Student: The target is a 4'-phosphopantetheinyl transferase domain-containing protein from a Gemmatimonadota bacterium, and the site mixes exposed backbone, aromatic rings and charged side chains. How does a 70-residue minibinder satisfy all of these at once?

The target sequence is: MVTGSRRGRPYLPVGTLSISTSWSASCIRTIRGCAAPGISLGRSSIGSSAWRRNILLVGNDVVDLHDPESRPGALHPRFDVRVFTPDELEALSASASAHPLRWTLWAAKESAYKVAKKLDPTVRFLPRDFVVGQIAEGRALVMHATGPFDVRLYRTDRWVSAVATLTVAHPSRTRGPFNAGRVGAGLINTAVERLATHGADPGRTVREFARAALASRMNVPPWQVRIAADRGIPVAFWRDRRLPVDLSLSHHGRFVAWAASEALATEPAA

The starting binder is: MARIASFSLRQDDAGRTVLTVTLEDDDDDDDDRRRYTFVWDGGTLTVEPDDGAPLSDRVLDEVRSLVRAL

A model of the two together, with the target as the first chain:
């Protein structure tokens, strides 16, 4: 079953690989799936369903393409068949750039899983259950039983960062704030930062970057913003008030990454 | 050769997407990291401020790839 060696565990779920464990300090605990929409209703008891969807759920994952763990020679021989569907394996086999493609597909799956876990805390990371569609122009859909996820993919020659959001299945007849194209594109802030070579704990470092960015966005001093965990989900506060944002944190190798959705500045549903 | 170390993406008050990248050389001891800010309005990508050394074609291609994901 489980061995003492991570490299010697054939057929282990990809979640046992350490590449995406960077978010585990903030996301290990069970996450309530609809908490973010319910949070926006805290200041009003109006019964509009469009109002309950002011905050998109977000998940992220960063992969250092040159970390020793990412190199093809470091992977278990069955890694690809355990992680990827037949169609994904065919895409890898056909790619002139299989190495970055492998980690792009992985990051897409991991980022989508983080959203899925917020929706349904019982979800386990079984990578083949998160099916990555065709990647076009840095975008892909990831299909899963908890819903399709819209994923934005940012890549350099040193890292890949994936940011998943909950895809709106249907535009509201009242033109609610969750029209998929507009909501997914315009209200996500994200960053990838390089760790110092003698750096502090990556989990603490990514929280500090996210805290500073949120404070700057709000035009407040950074010490007034605090990032904590609520059942494994990173949550942001201004002083003692929970901010209407959804936050995801990740680190791998030499990089940390965060993503945040903001409450939509929209008119109420008609 | 300089490479992208850091990246951030935000919206400004006008609804334009602001992408900031920080470059560093292969020597991580270089404290003179250069920062470039790009503004994307949905059709045109501009550099602000426009005062830096020319960017290599490799870096420009990576920036364009980052913008495509928007």
């Amino acid at each position: 079953m489980v061995t003492g060696s991570r490299r010697g565990r054939p057929y282990l779920p990809v979640g046992t690989l350490s590449i995406s464990t960077s978010w585990s300090a903030s996301c290990i605990r069970t996450i309530r799936g609809c908490a973010a929409p319910g949070i926006s209703l805290g200041r009003s008891s109006i019964g509009s369903s469009a109002w309950r969807r002011n905050i998109l759920l977000v998940g992220n994952d960063v992969v250092d393409l040159h970390d020793p763990e990412s190199r093809p020679g470091a992977l278990h021989p069955r890694f690809d068949v355990r992680v990827f569907t037949p169609d994904e394996l065919e895409a890898l086999s056909a790619s002139a750039s299989a190495h970055p493609l492998r980690w792009t597909l992985w990051a897409a799956k991991e980022s989508a899983y983080k959203v899925a876990k917020k929706l349904d805390p019982t979800v386990r990371f079984l990578p083949r259950d998160f099916v990555v569609g065709q990647i076009a122009e840095g975008r892909a859909l990831v299909m899963h039983a908890t819903g399709p996820f819209d994923v934005r993919l940012y890549r350099t020659d040193r890292w890949v960062s994936a940011v998943a959001t909950l895809t709106v299945a249907h535009p509201s007849r009242t033109r609610g704030p969750f029209n998929a194209g507009r909501v997914g594109a315009g209200l996500i802030n994200t960053a990838v930062e390089r760790l110092a070579t003698h750096g502090a704990d990556p989990g603490r470092t990514v929280r500090e970057f996210a805290r500073a960015a949120l404070a700057s966005r709000m035009n407040v001093p950074p010490w007034q913003v605090r990032i904590a965990a609520d059942r494994g989900i990173p949550v942001a506060f201004w002083r003692d008030r929970r901010l209407p944002v959804d936050l995801s944190l990740s680190h791998h190798g030499r990089f940390v990454a965060w993503a945040a959705s903001e409450a939509l500045a929209t008119e109420p549903a008609a | 050769m300089a490479r992208i170390a850091s990246f951030s993406l935000r919206q400004d008050d006008a609804g334009r997407t602001v992408l900031t990248v920080t470059l560093e050389d292969d020597d991580d001891d270089d404290d003179d990291r250069r920062r470039y800010t790009f503004v994307w309005d949905g059709g045109t990508l501009t550099v602000e401020p426009d005062d830096g050394a020319p960017l290599s074609d490799r870096v420009l291609d990576e920036v364009r790839s980052l913008v495509r994901a928007l």

Tutor: It pairs its first strand with the target's backbone at T190 and V192, and lays its helix along Y154, T156 and D157. Throughout, residues numbered up to 70 are the binder's, and higher numbers are the target's. Every structure here, and every gain, loss or tie, is computed rather than measured. Each design is compared with the working design, the best so far.

Student: Does L9A with E62L enhance predicted binding?

Tutor: No, it reduces it greatly. On the first strand, A9 keeps its backbone hydrogen bond with T190 but loses leucine's contact with Y154 and T190. In the helix, E62 rests against T156 and hydrogen-bonds to the backbone of D157, while L62 does neither. Either loss could be responsible.

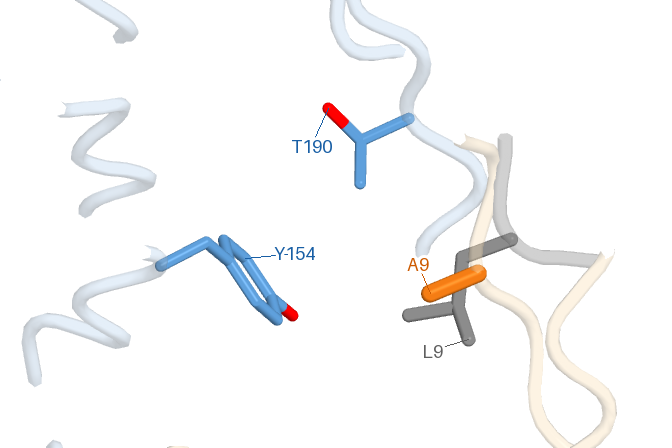
L9A beside target Y154 and T190, with the old side chain gray, the new one orange and target residues blue. Here and below, any dashes link polar atoms that lie close in one sampled model; the text goes by what most predictions agree on, which may be fewer bonds.

Student: Is predicted binding lower or higher after E62K and R68K?

Tutor: Far lower, and the binder cannot be placed with confidence. Lysine might seem to suit the acidic D157, but it cannot accept a hydrogen bond as glutamate does. R68K also alters the helix's salt-bridge partner for E137. With the placement uncertain, any explanation is tentative.

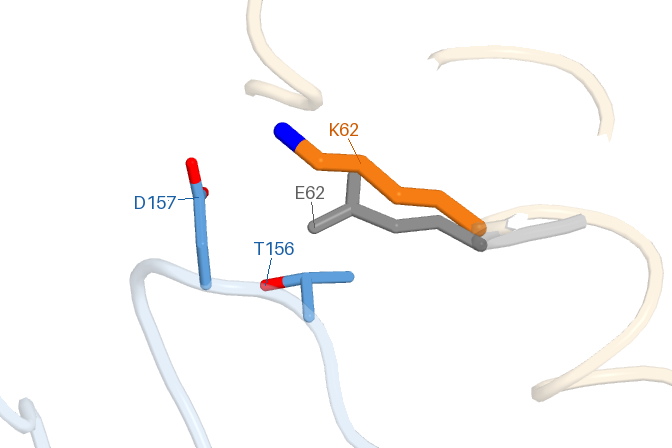
E62K laid onto the earlier pose, near target T156 and D157.

Student: Describe how the design with I4A and R10N is expected to bind.

Tutor: Much more weakly than the working design, in a shifted pose. I4 leans on T156, which A4 only grazes, and E62 loses its hydrogen bond to D157. Position 10 merely brushes N189 before and after, so I suspect the lost bulk at position 4.

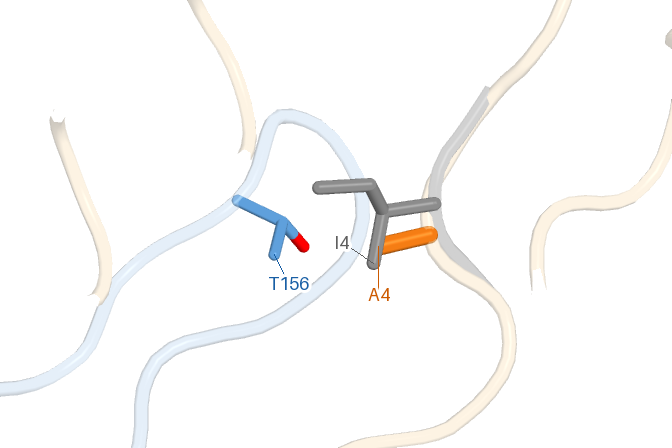
I4A near target T156, with the old binder laid onto the new pose.

Student: Does modelled binding survive R3F and I4T intact?

Tutor: No, it weakens. Phenylalanine gives up R3's salt bridge with D157, though its backbone bonds to R158. The pose shifts, T4 meets R194 and F255 instead of T156, and E62 again loses its hydrogen bond. The new contacts apparently do not repay these losses.

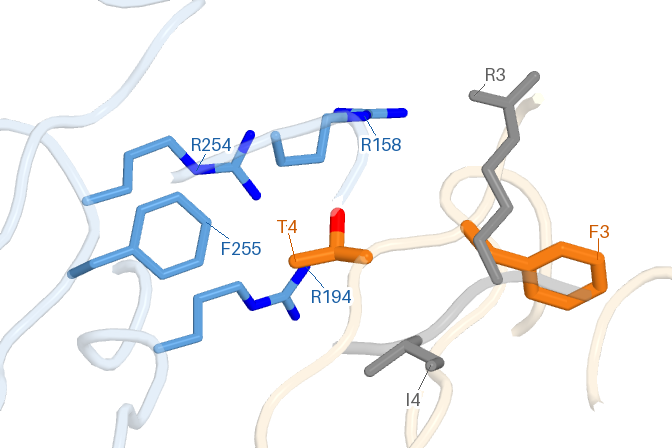
I4T and R3F near target R158, R194 and F255, with the old binder laid onto the new pose.

Student: Is the design with I4R and A5I predicted to be the better binder?

Tutor: No, it is predicted worse, and it sits differently. R4 leaves T156 for F209 and a salt bridge with E193. Position 5 moves from R194 to W159 and pairs with V192's backbone, previously F7's partner, which suggests the strand has slipped.

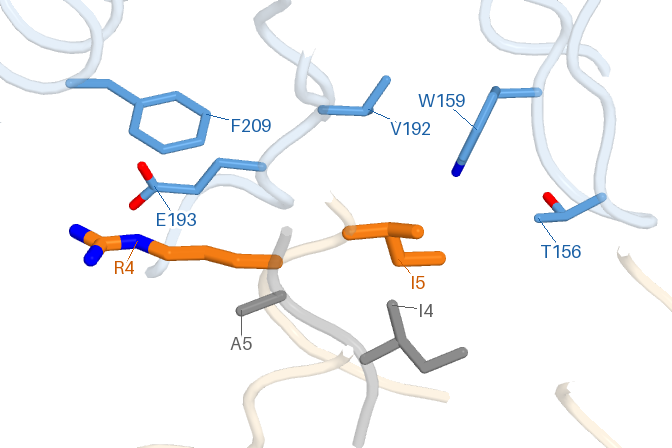
A5I and I4R near target W159, V192, E193 and F209, with the old binder laid onto the new pose.

Student: Do F7M and L9I enhance predicted binding?

Tutor: Yes, and this becomes the working design. M7 keeps phenylalanine's contacts with Y154 and W159 while drawing back from T190 and A191. I9 touches Y154 and T190 as leucine does, and both positions keep their backbone pairing. The contacts alone don't explain the gain. Flexible methionine may fit the aromatic patch more easily, and branched isoleucine favors strands, but neither is tested alone.

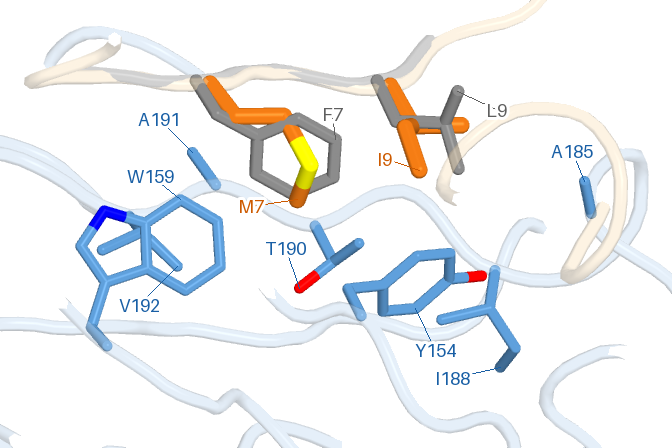
F7M and L9I among target Y154, W159, T190 and V192.

Student: Is predicted binding lower or higher after S8G and L66Q?

Tutor: Much lower. Glycine loses serine's hold on A191 and may loosen the strand. In the helix, Q66 still touches Y154 and adds a hydrogen bond to R155's backbone, but M7 and A69 both come away from Y154. A polar amide may disturb that hydrophobic cluster.

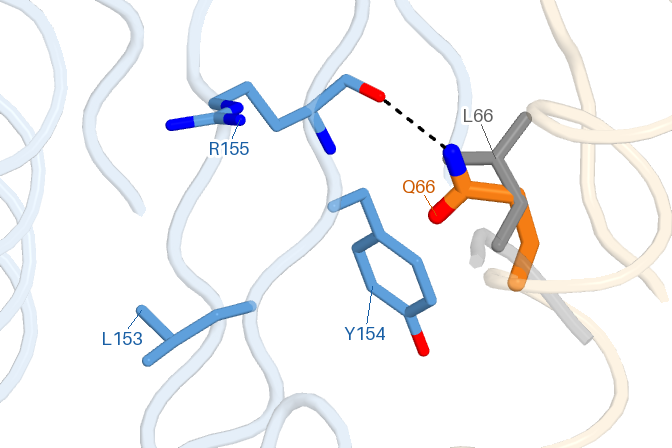
L66Q beside target L153, Y154 and R155.

Student: How is the design with S8W and A69S expected to bind?

Tutor: About as well as the working design, which stays. W8 keeps A191, reaches W258 and hydrogen-bonds to N189. Near the helix end, S69 retains alanine's contacts with G138 and Y154 and bonds to L153's backbone. Meanwhile A5 loses R194 and S6 loses its bond to E193, perhaps cancelling the gains.

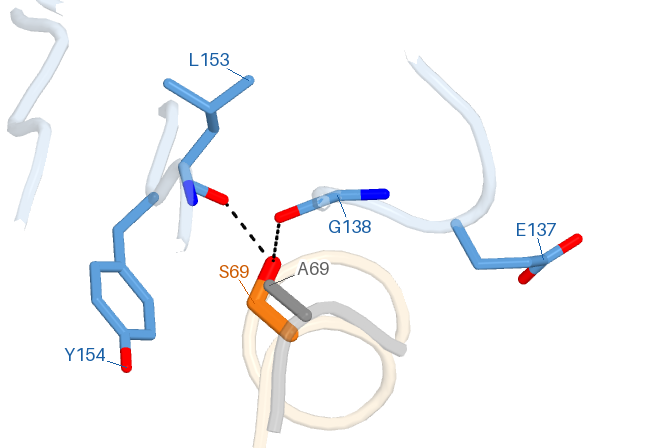
A69S beside target G138, L153 and Y154.

Student: Does modelled binding survive M7W and I9M intact?

Tutor: No, it weakens sharply. W7 adds T190, A191 and V192 to methionine's side-chain contacts, but M9 lacks isoleucine's contact with Y154, and A5 separates from W159 and R194. The large ring may crowd the strand, so touching more need not mean fitting better.

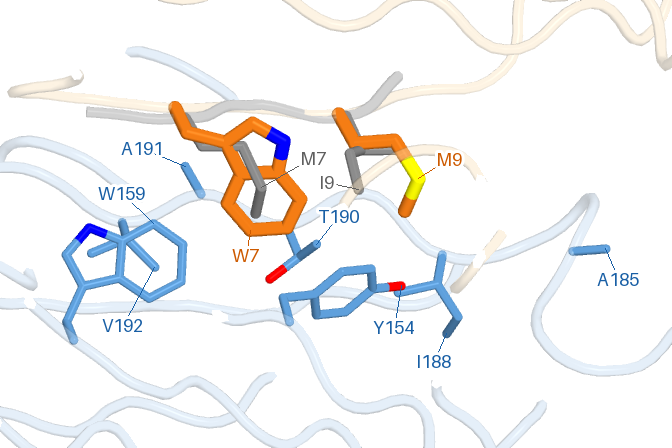
M7W and I9M among target Y154, W159, T190 and V192.

Student: Is the design with I9L and E62V predicted to be the better binder?

Tutor: No, far worse, with no reliable placement on the target. Leucine at position 9 reaches Y154 and T190 in the starting design, so suspicion falls more on valine, which cannot make E62's side-chain hydrogen bond to D157.

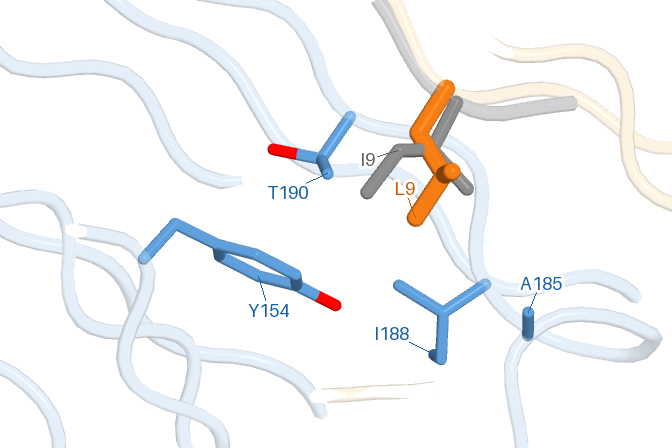
I9L near target Y154, I188 and T190.

Student: Do M1D and L70A, at the chain's two ends, enhance predicted binding?

Tutor: Yes, and both join the working design. Position 1 stays clear of the target either way. A70 keeps the backbone hydrogen bonds to R139 and R152, which evidently need no leucine. Elsewhere, A69's backbone gains a bond to R139, S6 bonds to R194's backbone, and M7 settles against V192. A smaller last residue may let the binder seat more closely, though M1D could contribute too.

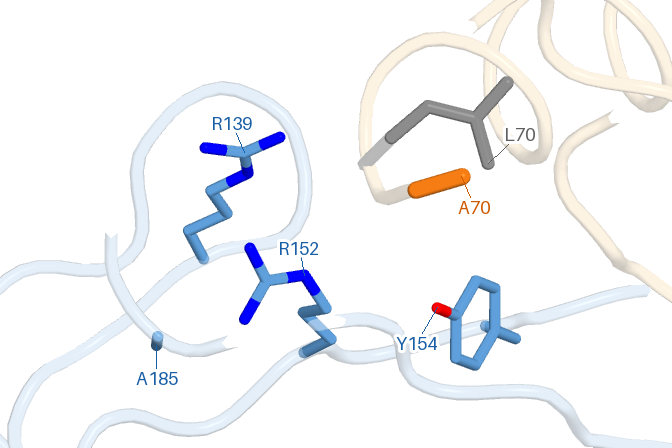
L70A near target R139, R152 and Y154.

Student: Is predicted binding lower or higher after S8H and D50A?

Tutor: Neither; it is essentially the same, so the working design stands. Like tryptophan, H8 keeps A191 and adds N189 and W258, while loop position 50 remains off the interface. S6 loses its bonds to E193 and R194, and M7 leaves V192, possibly offsetting the additions.

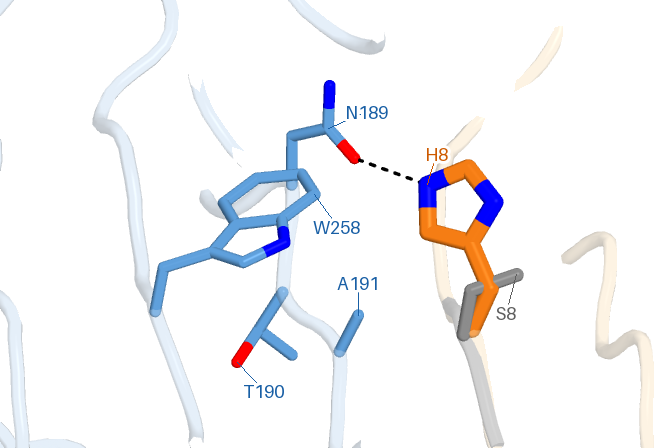
S8H beside target N189, A191 and W258.

Student: Describe how the design with A5I and L66M is expected to bind.

Tutor: Much as the working design does, so neither edit is kept. I5 repeats alanine's contact with R194 and backbone bond to W159. M66 stays hydrophobic, keeping Y154 and adding W159. However, S6's hydrogen bonds go, as does binder E24's salt bridge with R158.

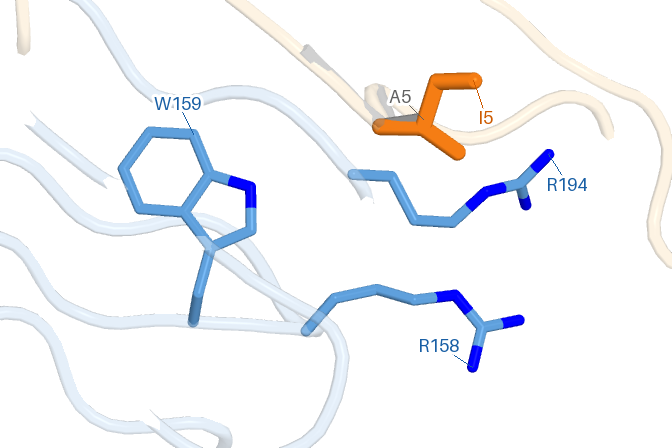
A5I near target R158, W159 and R194.

Student: Does modelled binding survive S8H and Q11R intact?

Tutor: Yes, intact but no better, so they are left out. H8 again adds N189 and W258, and S6 loses its bond to R194. Further along the strand, Q11 only skims the target, whereas R11 lies against G186. Its new charge finds no salt bridge there.

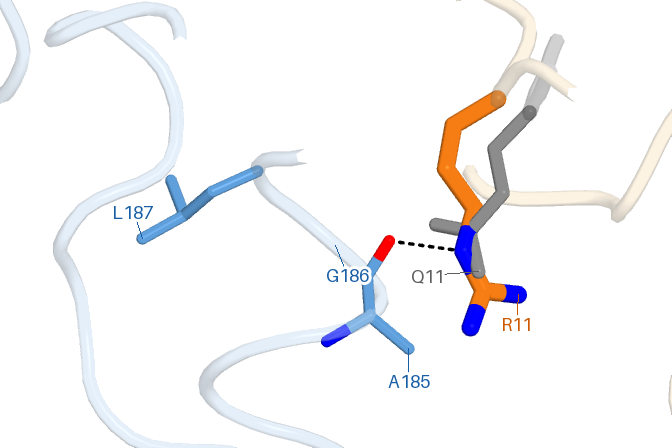
Q11R near target A185, G186 and L187.

Student: Is the design with S8H and V59I predicted to be the better binder?

Tutor: No, it is predicted comparable, and nothing is carried forward. Helix position 59 makes no lasting contact with the target as valine or isoleucine. H8 gains its usual partners, while the S6 bond to R194 and the M7 contact with V192 lapse.

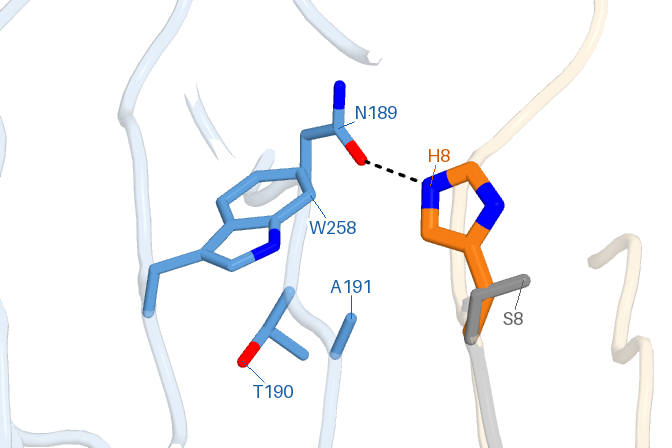
S8H next to target N189, T190, A191 and W258.

Student: Do A5I and S8H together enhance predicted binding?

Tutor: No, it is practically unaltered, as is the working design. I5 still touches R194 but loses the backbone bond to W159, and H8 reaches N189 and W258. S6's bonds and E24's bridge to R158 disappear. Extra bulk here seems only to exchange contacts.

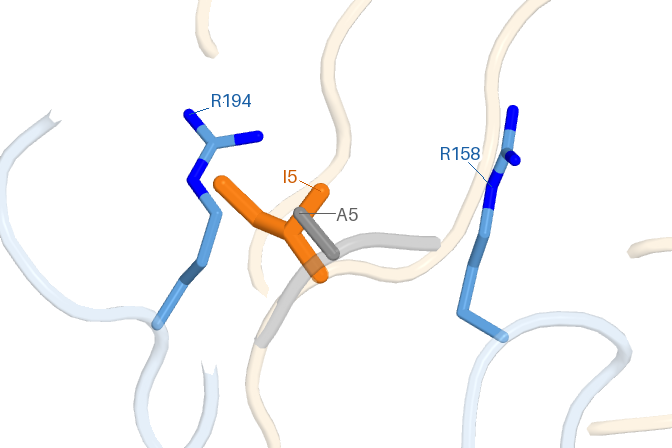
A5I between target R158 and R194.

Student: Is predicted binding lower or higher after I9F and E62D?

Tutor: Far lower. F9 keeps its backbone pairing but trades Y154 for I188 and T190. D62 still touches T156 and remains near the like charge of D157, yet loses the hydrogen bond, probably because it is shorter than glutamate. Either edit could account for the drop.

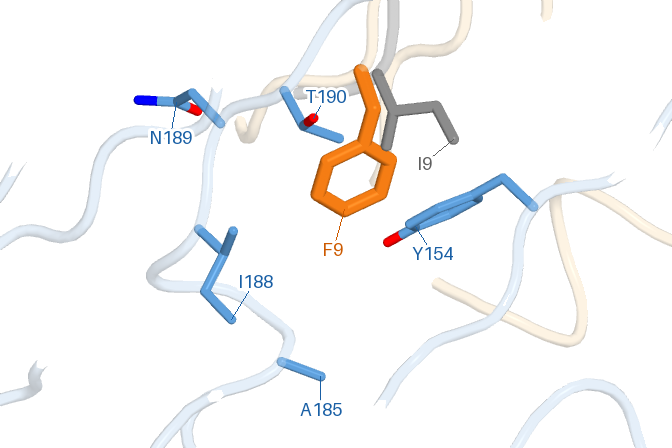
I9F among target Y154, I188 and T190.

Student: Which design is best overall?

Tutor: The one carrying M1D, F7M, L9I and L70A. It is predicted to bind far better than the start, with a confidently modelled interface.

Its sequence is: DARIASMSIRQDDAGRTVLTVTLEDDDDDDDDRRRYTFVWDGGTLTVEPDDGAPLSDRVLDEVRSLVRAA

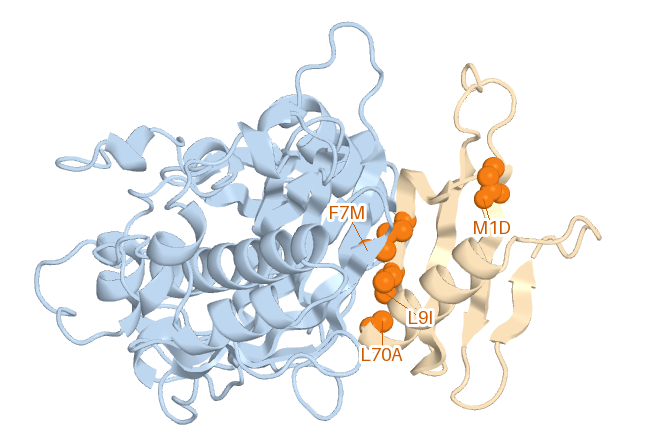
The final complex, with the target pale blue, the binder pale orange and side chains that differ from the start as orange spheres.

Student: So what does this target want from a binder?

Tutor: The predictions favor a strand whose positions 7 and 9 pair with the backbone of V192 and T190. They also favor moderately sized hydrophobic side chains around Y154 and W159: methionine at 7, isoleucine at 9, and leucine or methionine at 66. Isoleucine at 4 rests on T156, and every design replacing it changes pose.

Among the polar contacts, the favored design has glutamate at 62 bonded to D157's backbone despite the nearby like charge, with R3 and R58 bridging to D157, and E24 to R158 and R194. Alanines at 69 and 70 offer their backbone to R139 and R152. Larger residues at 5 and 8 can be tolerated but bring no predicted gain.

The predictions argue against replacing E62 or I4, removing R3's charge, losing position 9's contact with Y154, or using tryptophan at 7, glycine at 8 or glutamine at 66. All these edits come in pairs, so each warning about a single position is an inference.